# Mutations in an antibody Fv designed against an AlpA family regulator

The target was an AlpA family transcriptional regulator from an unclassified Limnohabitans.

Target sequence: MEQHITPRKALRIDSVIERTGVSKTHLYRLIQAEKFPRPVKLSERVSVWDAALVDQWLSSKFEGVKA

Starting Fv (heavy chain H: and light chain L:, each numbered sequentially; target residues carry no prefix): VH: QVQLVQSGAEVKKPGSSVKVSCKASGGTLSRSPISWVRQAPGQGLEWMGWILPVVGLFNYAQKFQGRVIITADESSNTAYMELNSLKSEDTAVYYCAKRNYEPGDSDDDDDFTIEEIWGQGTMVTVSS VL: DIVLTQTPLSLPVSLGDQASISCRSSQSLLDSDGDSAYHWYLQKPGQSPKLLIYKVSNRESGVPDRFSGSGSGTDFTLKISRVEAEDLGVYFCSQLTELGVTTFGAGTKLELK

The predicted pose of the binder on its target:
């Protein structure tokens, strides 16, 4: 097998909402409070998130709950 | 202050390839779209594509699909544009540009300003 | 594909004149609230292009208020209320899709009579 390059996943807002269960309004409040990963803009209308950072944030929220 | 410094001028033969570099200083290129735009002598601006390095997304103009490869190396803070199968009509100045979307003071994704920084340009001459 | 048609292609002026440059898109870009990613650039001789106006009417930092942008749908205009020597050069309009596909107009050369 030739070198296998897995591209980073980028999530648009609808995918972030679906994955986290957090509304758009609440996500941006968390971002402003520096409690959620900031997006990057690819254009005036489209922001994307690094899926790994979103998943990392999710994991951090469930560590205290589990056991 | 962010600056983009591009590699030097190149003279190429038809059928060969060129790879132009665009190094950012005074800030990271990773979280902004980095676009490549060319300008043939005496002509207008022609968009080639962009890359968003932090997430590895890119998009190419249809005209250059299959001939252009746009990449970035975050560790060296450098973007690259490679154009293959060069023809005389590819003779142009090639620019990189970094578009920053600066958030406003609201919590709305629509509240932003734009700052855009251009490299100095790289002349690529294709002649036999 | 989108085509941007600029008129005029050459605009001779005297200093102090008003100048008006038009840009027409072959198709409207649709977004959720009708905003369009229309931008205006100035390229002075021997220099890289520089952003002047973004999102139809917003001046980039440091751009004098004698520059104004307006328009809607497919028709957009850049106006200079009183042309100064530093305003001479080639003006480009551009249009950006949601996925960053960019089209430029052919340019308008603002030059002295």
């Amino acid at each position: 097998m030739e070198q296998h390059i897995t591209p980073r996943k980028a999530l648009r807002i609808d995918s972030v909402i679906e994955r986290t269960g957090v509304s758009k309004t609440h996500l941006y409040r968390l971002i402003q409070a520096e409690k959620f990963p900031r997006p990057v803009k690819l254009s005036e209308r489209v922001s994307v998130w690094d899926a790994a950072l979103v998943d990392q944030w999710l994991s951090s929220k469930f560590e205290g709950v589990k056991a | 202050q962010v600056q983009l410094v591009q590699s030097g001028a190149e003279v190429k033969k038809p059928g060969s390839s060129v790879k132009v570099s665009c190094k950012a200083s005074g800030g990271t290129l990773s979280r902004s779209p980095i676009s490549w735009v060319r300008q043939a002598p005496g002509q207008g601006l022609e968009w080639m594509g962009w890359i968003l390095p932090v997430v590895g997304l890119f998009n190419y103009a249809q005209k250059f699909q299959g001939r252009v490869i746009i990449t970035a190396d975050e560790s060296s803070n450098t973007a690259y544009m490679e154009l293959n199968s060069l023809k005389s009509e590819d003779t142009a100045v090639y620019y990189c540009a970094k578009r920053n979307y600066e958030p406003g003071d609201s919590d709305d994704d629509d509240d932003f300003t734009i700052e855009e920084i251009w490299g100095q340009g790289t002349m690529v001459t294709v002649s036999s | 594909d989108i085509v941007l048609t600029q008129t005029p292609l050459s605009l001779p002026v005297s200093l102090g004149d008003q100048a008006s440059i038009s840009c027409r898109s072959s198709q409207s870009l649709l977004d959720s609230d009708g905003d369009s990613a229309y931008h205006w650039y100035l390229q002075k001789p021997g220099q890289s292009p520089k952003l002047l106006i973004y999102k139809v009417s917003n001046r980039e930092s440091g751009v004098p208020d004698r520059f104004s942008g307006s328009g809607s749908g497919t028709d957009f205009t850049l106006k200079i209320s009183r042309v100064e020597a530093e305003d001479l050069g080639v003006y480009f309009c551009s249009q950006l899709t949601e996925l960053g596909v960019t089209t430029f107009g052919a340019g308008t050369k603002l030059e002295l009579k």

All structures and binding changes were predicted by computation, and none was measured.

## Candidate 1: L:D31S

In CDR-L1, L:D31 formed a salt bridge with the target loop residue R45. The L:D31S variant showed essentially unchanged predicted binding, and the starting design remained the running best. Serine made no persistent contact, while L:H39 gained packing against E44. The bridge was probably dispensable because L:D33 and L:D35 also paired with R45.

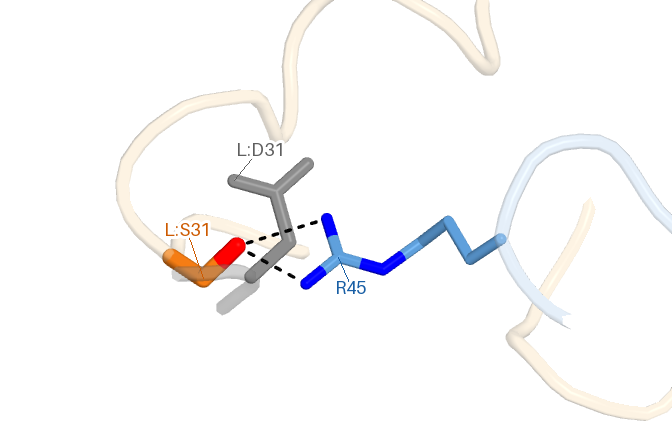
L:D31S beside R45, with the old side chain gray, the new one orange and the target's residues blue. In every panel, a dashed line is a polar contact in that particular model; only those that persist from model to model count as bonds in the text.

## Candidate 2: H:S106D, H:D109Y and L:A37S

In CDR-H3, H:S106 had no lasting contact, whereas H:D109 hydrogen-bonded to Y28 and held K41 by a salt bridge and a backbone hydrogen bond. L:A37 in CDR-L1 lay against E44. With all three mutations, the complex was predicted to be more stable, and this became the running best.

H:D106 met the helix residue Q32 through packing and a backbone hydrogen bond, H:Y109 rested on Y28 and P39, and L:S37 only grazed E44. H:D107 gained a salt bridge with R38. Broader CDR-H3 contact may have outweighed the lost bonds, but no mutation could be credited individually.

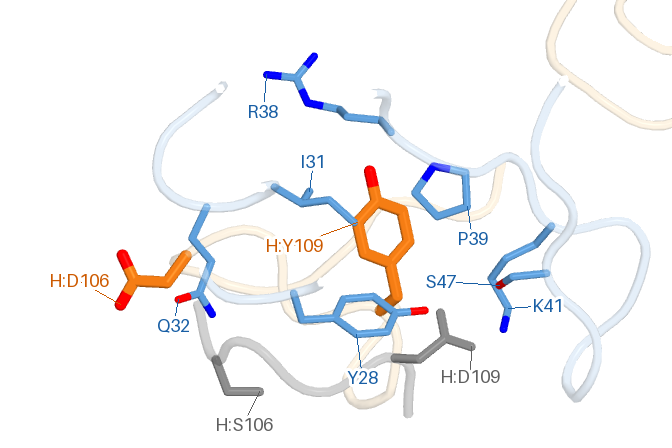
H:D109Y and H:S106D with Y28, I31, Q32, R38, P39 and K41.

## Candidate 3: H:F112V

H:F112 in CDR-H3 lay against K41 and E44. Carrying H:F112V, the binder formed a stronger predicted interaction than the running best, which it replaced. Valine retained the K41 contact. H:Y109 gained a hydrogen bond to R38, H:D110 a salt bridge with K24 and L:K55 a contact with E44, although H:Y101 lost its hydrogen bond to E44. The smaller side chain may have let the loop settle closer to these basic residues.

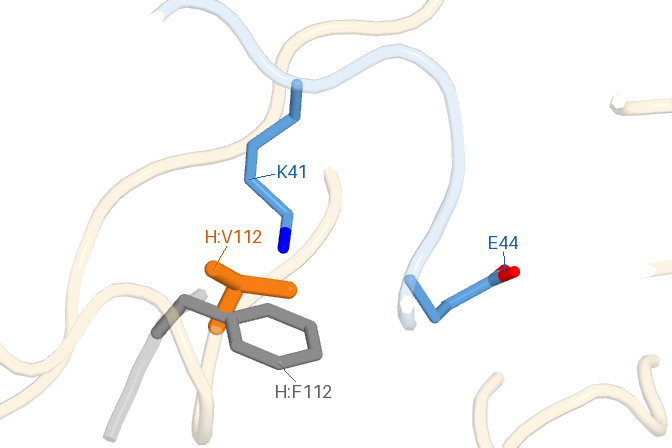
H:F112V beside K41 and E44.

## Candidate 4: H:Y101F, H:D106E and L:L99F

H:Y101 in CDR-H3 covered K41, S43 and E44. H:D106 now only brushed Q32, and L:L99 in CDR-L3 lightly touched R12 and L42. Set against the running best, the variant was a far weaker predicted binder and was dropped.

H:F101 added L42 to its contacts, H:E106 hydrogen-bonded to Q32 and L:F99 leaned on R12. However, the H:R99–E44 salt bridge disappeared, as did the bonds from H:D107 and H:Y109 to R38. These polar losses plausibly outweighed the added packing, though the responsible mutation was not isolated.

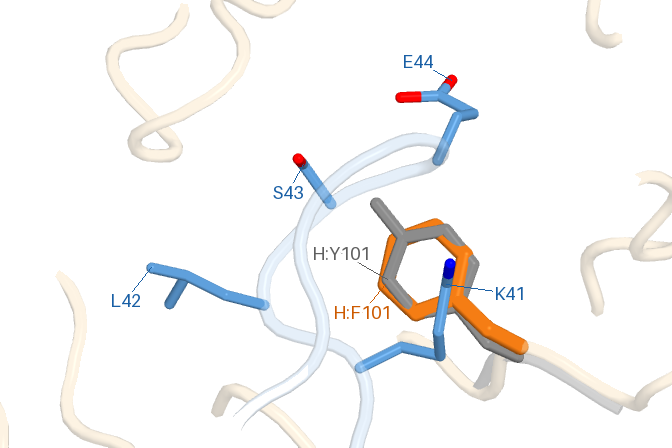
H:Y101F with K41, L42, S43 and E44.

## Candidate 5: H:R31H

H:R31 in CDR-H1 hydrogen-bonded to the P39 backbone and rested against V40. The predicted effect of H:R31H on target engagement was negligible, and arginine was retained. Histidine kept the V40 contact without the hydrogen bond, suggesting that this bond contributed little.

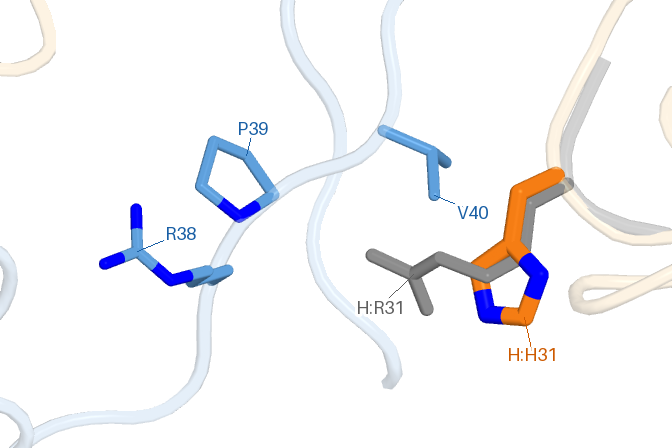
H:R31H near R38, P39 and V40.

## Candidate 6: H:V54L

H:V54 in CDR-H2 sat against the strand residue V40. H:V54L was predicted to reduce affinity and was not kept. Leucine barely reached V40 despite its greater length, and L:L96 lost contact with S43. The compact, β-branched valine apparently fitted this surface better.

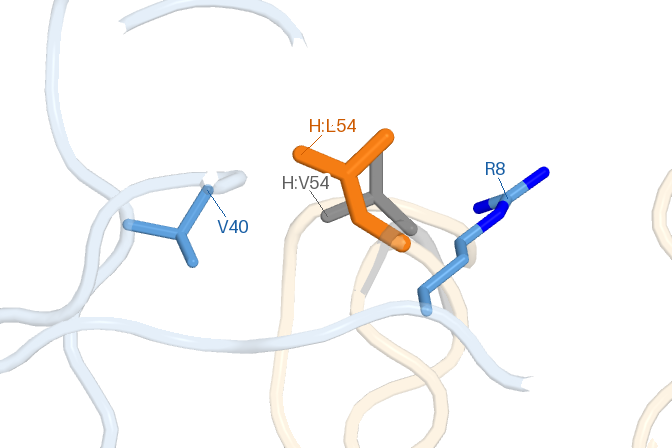
H:V54L beside R8 and V40.

## Candidate 7: L:L30E

L:L30 in CDR-L1 had no persistent target contact. The L:L30E variant showed improved predicted binding and became the running best. Glutamate made only marginal contact with R45, so direct contacts did not explain the gain. Extra negative charge near that arginine may have provided longer-range attraction.

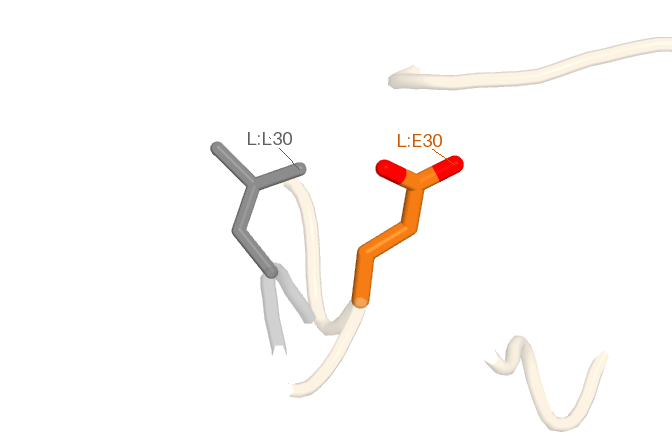
L:L30E, with no target residue close enough to be drawn.

## Candidate 8: H:V55F

H:V55 in CDR-H2 touched A10 and D50. With H:V55F, the modelled complex was more stable, and the mutation was carried forward. Phenylalanine spread across R8, K9, A10, V40, V48, W49 and D50. H:V54 gained packing and a backbone hydrogen bond with R8, which also formed a salt bridge with the framework residue H:E74. The H:L57–A10 and H:Y109–Y28 contacts were lost. The ring probably filled a partly hydrophobic recess that valine had left largely empty.

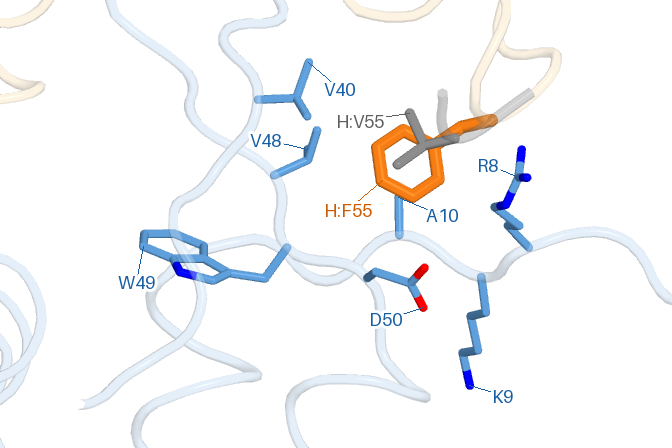
H:V55F among R8, K9, A10, V40, V48, W49 and D50.

## Candidate 9: H:D107L, L:L29D and L:L96K

H:D107 formed a salt bridge with R38, L:L29 in CDR-L1 had a backbone hydrogen bond to R45, and L:L96 in CDR-L3 skimmed E44. Carrying these mutations, the binder formed a weaker predicted interaction, so the running best stood.

H:L107 lay against I31 and R38, L:D29 paired with R45, and L:K96 contacted E44 without forming a salt bridge. Farther away, H:V54 lost its V40 contact and its hydrogen bond to R8, and the H:E74–R8 bridge broke. Loosening around CDR-H2 may have been costly, but could not be traced to one mutation.

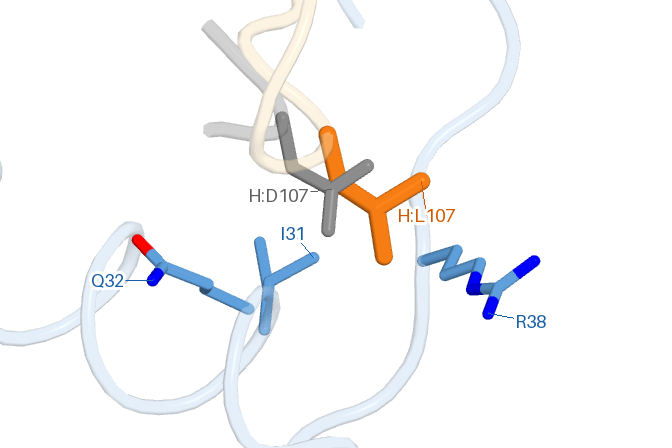
H:D107L with I31, Q32 and R38.

## Candidate 10: H:D108F

H:D108 in CDR-H3 made only glancing contact with Y28. Against the running best, H:D108F was a much weaker predicted binder and was discarded. The ring lay on the helix at Y28 and I31, but the neighboring H:D106–Q32, H:D107–R38 and H:D110–Y28 bonds all disappeared. Accommodating it probably displaced the acidic loop, at a cost that hydrophobic contact did not repay.

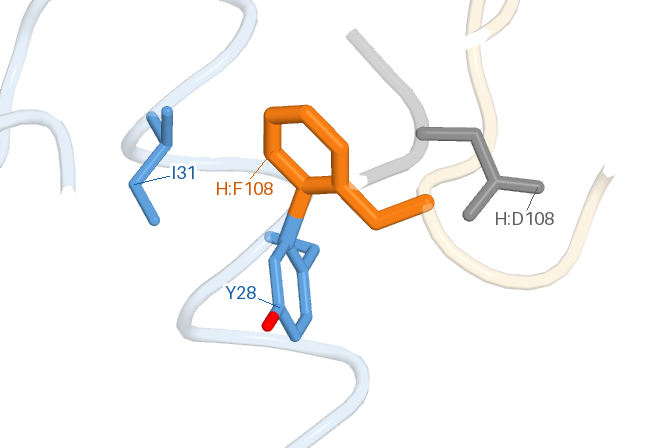
H:D108F beside Y28 and I31.

## Candidate 11: H:L52T

H:L52 in CDR-H2 spanned V40 and L42 on the target's strand. The predicted effect of H:L52T was a large loss of engagement, and leucine was retained. Threonine reached only V40, while H:V54 lost packing with R8 and V40, and H:F55 with K9. Gains elsewhere, including H:Y109 on the helix and an L:D31–R45 salt bridge, did not compensate. Leucine's size and shape probably both covered L42 and positioned the rest of CDR-H2.

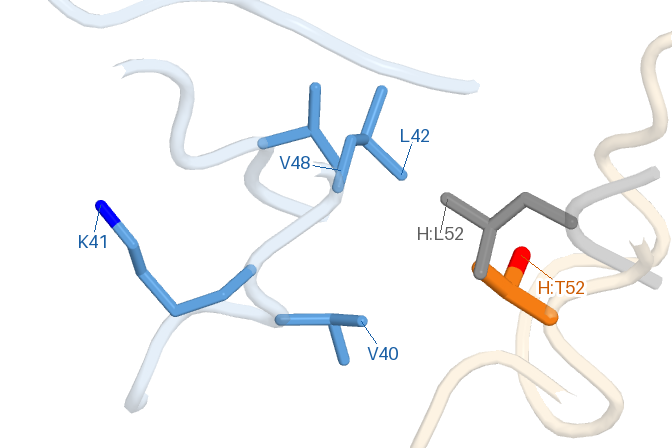
H:L52T with V40, K41, L42 and V48.

## Candidate 12: H:L52F, H:D110N and L:L29I

H:L52 contacted V40 and L42, and L:L29 had its backbone hydrogen bond to R45. H:D110 in CDR-H3 formed a salt bridge with K24 and both lay against and hydrogen-bonded to Y28. The combination was predicted to reduce affinity sharply and was not adopted.

H:F52 touched V40, K41 and L42, but H:V54 lost its hold on R8 and V40. H:N110 left the helix for R45, and L:I29 made no lasting contact. As with threonine, replacing H:L52 may have unseated CDR-H2, although the lost H:D110 charge was an equally plausible cause.

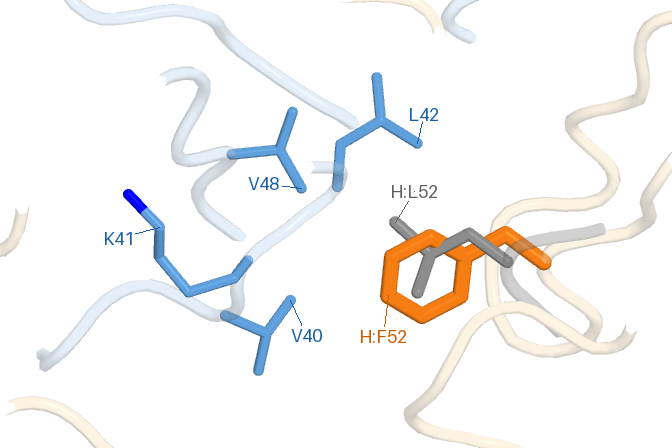
H:L52F with V40, K41, L42 and V48.

## Candidate 13: L:L99G

L:L99 lay at the edge of contact with R12, L42 and V46. The L:L99G variant showed reduced predicted binding and was set aside. Glycine made no persistent contact, and the H:E74–R8, H:D106–Q32 and L:L29–R45 bonds were lost. Leucine may have steadied CDR-L3 and the binder's orientation despite its light contacts, whereas glycine added flexibility.

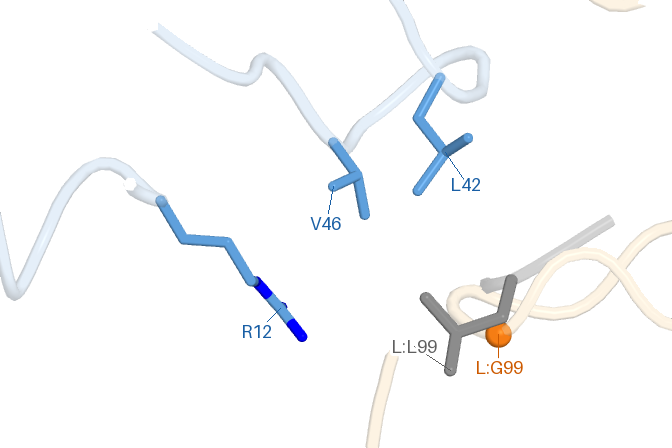
L:L99G near R12, L42 and V46.

## Candidate 14: H:R31H

In the current running best, H:R31 contacted only V40. With H:R31H, the complex was predicted to be about as stable as before, and arginine again stayed. Histidine preserved the contact, consistent with candidate 5 and with little need for arginine's charge here.

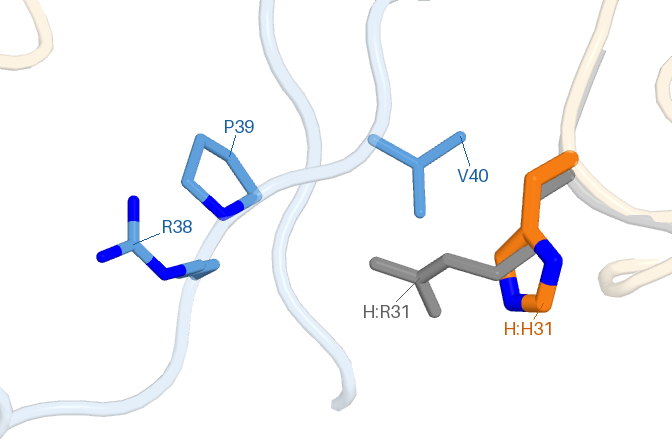
H:R31H alongside R38, P39 and V40.

## Candidate 15: H:T28S, H:D107Y and L:V101N

H:D107 paired with R38, while H:T28 in CDR-H1 and L:V101 in CDR-L3 had no lasting contacts. Carrying these mutations, the binder roughly matched the predicted interaction of the running best, which was retained.

H:S28 and L:N101 stayed clear of the target. H:Y107 gave up the salt bridge and rested on Q32, H:D106 lost its hydrogen bond to Q32, and H:Y109 gained contact with Y28 and I31. Packing on the helix may have offset the polar losses. The H:D107–R38 bridge thus appeared replaceable, and its loss alone might not explain candidates 4, 9 and 10.

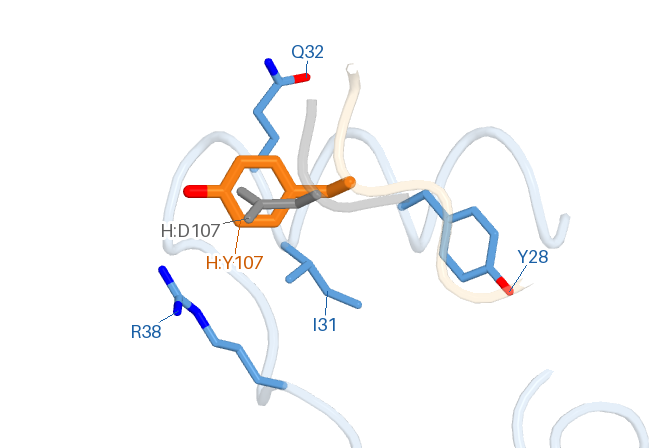
H:D107Y with Y28, I31, Q32 and R38.

## Candidate 16: H:P33E

H:P33 in CDR-H1 sat against L42. Compared with the running best, H:P33E was a far weaker predicted binder and was rejected. The complex could not be modelled with confidence, leaving the new contacts unknown. A charge against hydrophobic L42 would probably be unfavorable, and losing proline's rigidity may have added to the cost.

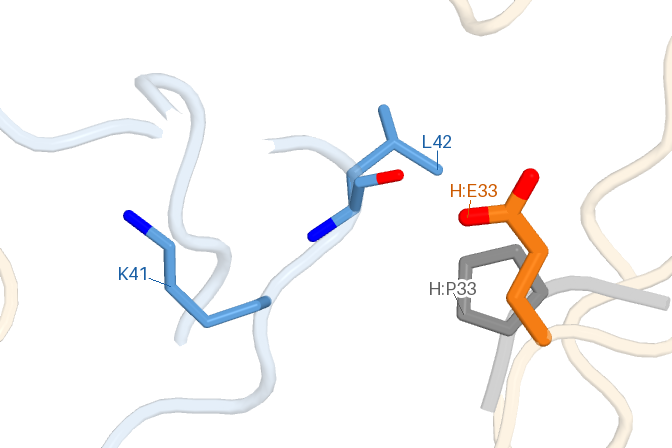
H:P33E beside K41 and L42.

## Candidate 17: H:T28S

H:T28 made no persistent contact with the target. The predicted effect of H:T28S alone was negligible, and it was not carried forward. Serine likewise stayed out of contact, as expected of a conservative change outside the interface. The accompanying loss of packing between L:E98 and R45 had no evident cost.

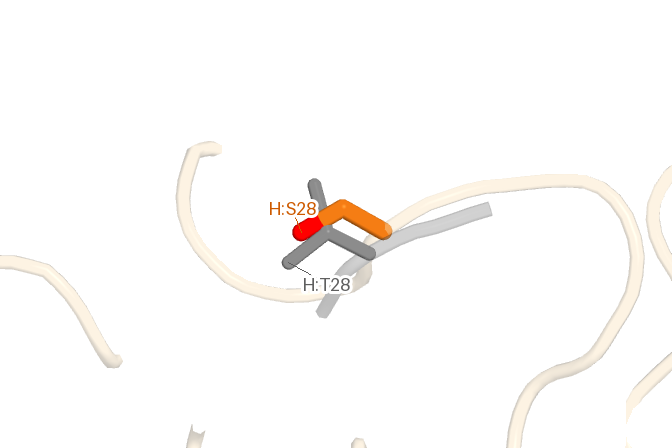
H:T28S, with no target residue near enough to be shown.

## Candidate 18: H:Y109L

H:Y109 hydrogen-bonded to R38, lay against P39 and K41, and formed a backbone hydrogen bond with K41. H:Y109L was predicted to lower affinity, and tyrosine was retained. Leucine kept the backbone bond and touched Y28, I31 and P39, but lost the bond to R38. H:D110 gained a salt bridge with K41, while the H:V112–K41 contact and the L:D35–R45 backbone hydrogen bond disappeared. Tyrosine probably suited this site by combining a broad packing surface with a polar hydroxyl.

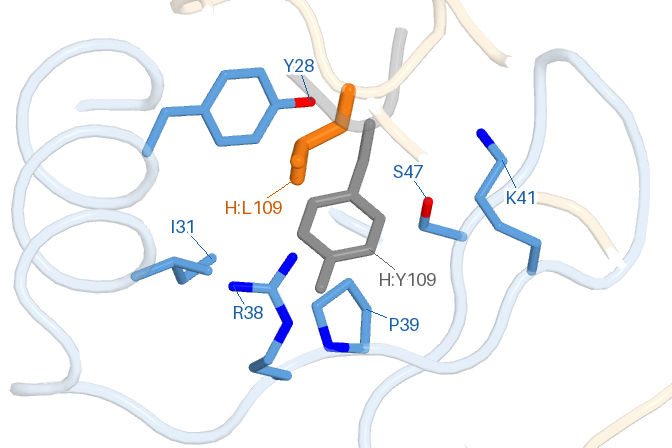
H:Y109L with Y28, I31, R38, P39 and K41.

## Final design

The best design overall was candidate 8, which carried H:V55F, H:S106D, H:D109Y, H:F112V, L:L30E and L:A37S. It was predicted to bind far better than the starting design, with a confidently modelled interface.

Final sequence: VH: QVQLVQSGAEVKKPGSSVKVSCKASGGTLSRSPISWVRQAPGQGLEWMGWILPVFGLFNYAQKFQGRVIITADESSNTAYMELNSLKSEDTAVYYCAKRNYEPGDDDDYDDVTIEEIWGQGTMVTVSS VL: DIVLTQTPLSLPVSLGDQASISCRSSQSLEDSDGDSSYHWYLQKPGQSPKLLIYKVSNRESGVPDRFSGSGSGTDFTLKISRVEAEDLGVYFCSQLTELGVTTFGAGTKLELK

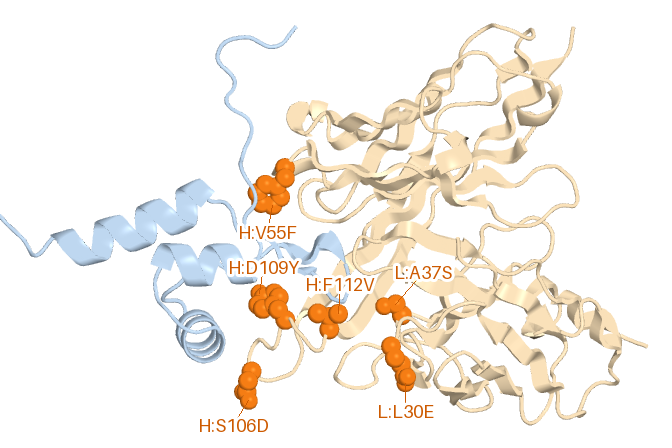
The whole final complex, with the target pale blue, the binder pale orange and side chains differing from the start shown as orange spheres.

## What the predictions favored against this target

The predictions favored closely fitted hydrophobic side chains over V40 and L42, supplied by H:P33, H:W50, H:L52 and H:V54. Beside these, an aromatic ring at H:F55 filled the surface between A10, V48 and W49, while H:E74 paired with R8.

Around K24, Y28, Q32 and R38, they favored a largely acidic CDR-H3, including H:D108 and H:D110, with tyrosine at H:109 and valine over phenylalanine at H:112. E44 was held by the positive charge of H:R99 and by hydrogen bonds from H:Y101, L:S37 and L:H39. R45 was met by an acidic CDR-L1, largely through backbone bonds, and L:E98 paired with R12. H:T28, H:R31, L:D31 and probably H:D107 tolerated the right substitution with little predicted change.

The predictions disfavored glutamate against L42 at H:33, threonine and possibly phenylalanine at H:52, leucine at H:54 or H:109, phenylalanine at H:108 and glycine at L:99. Added bulk was favored where it appeared to fill free space, and disfavored where neighboring residues lost their hold on the target.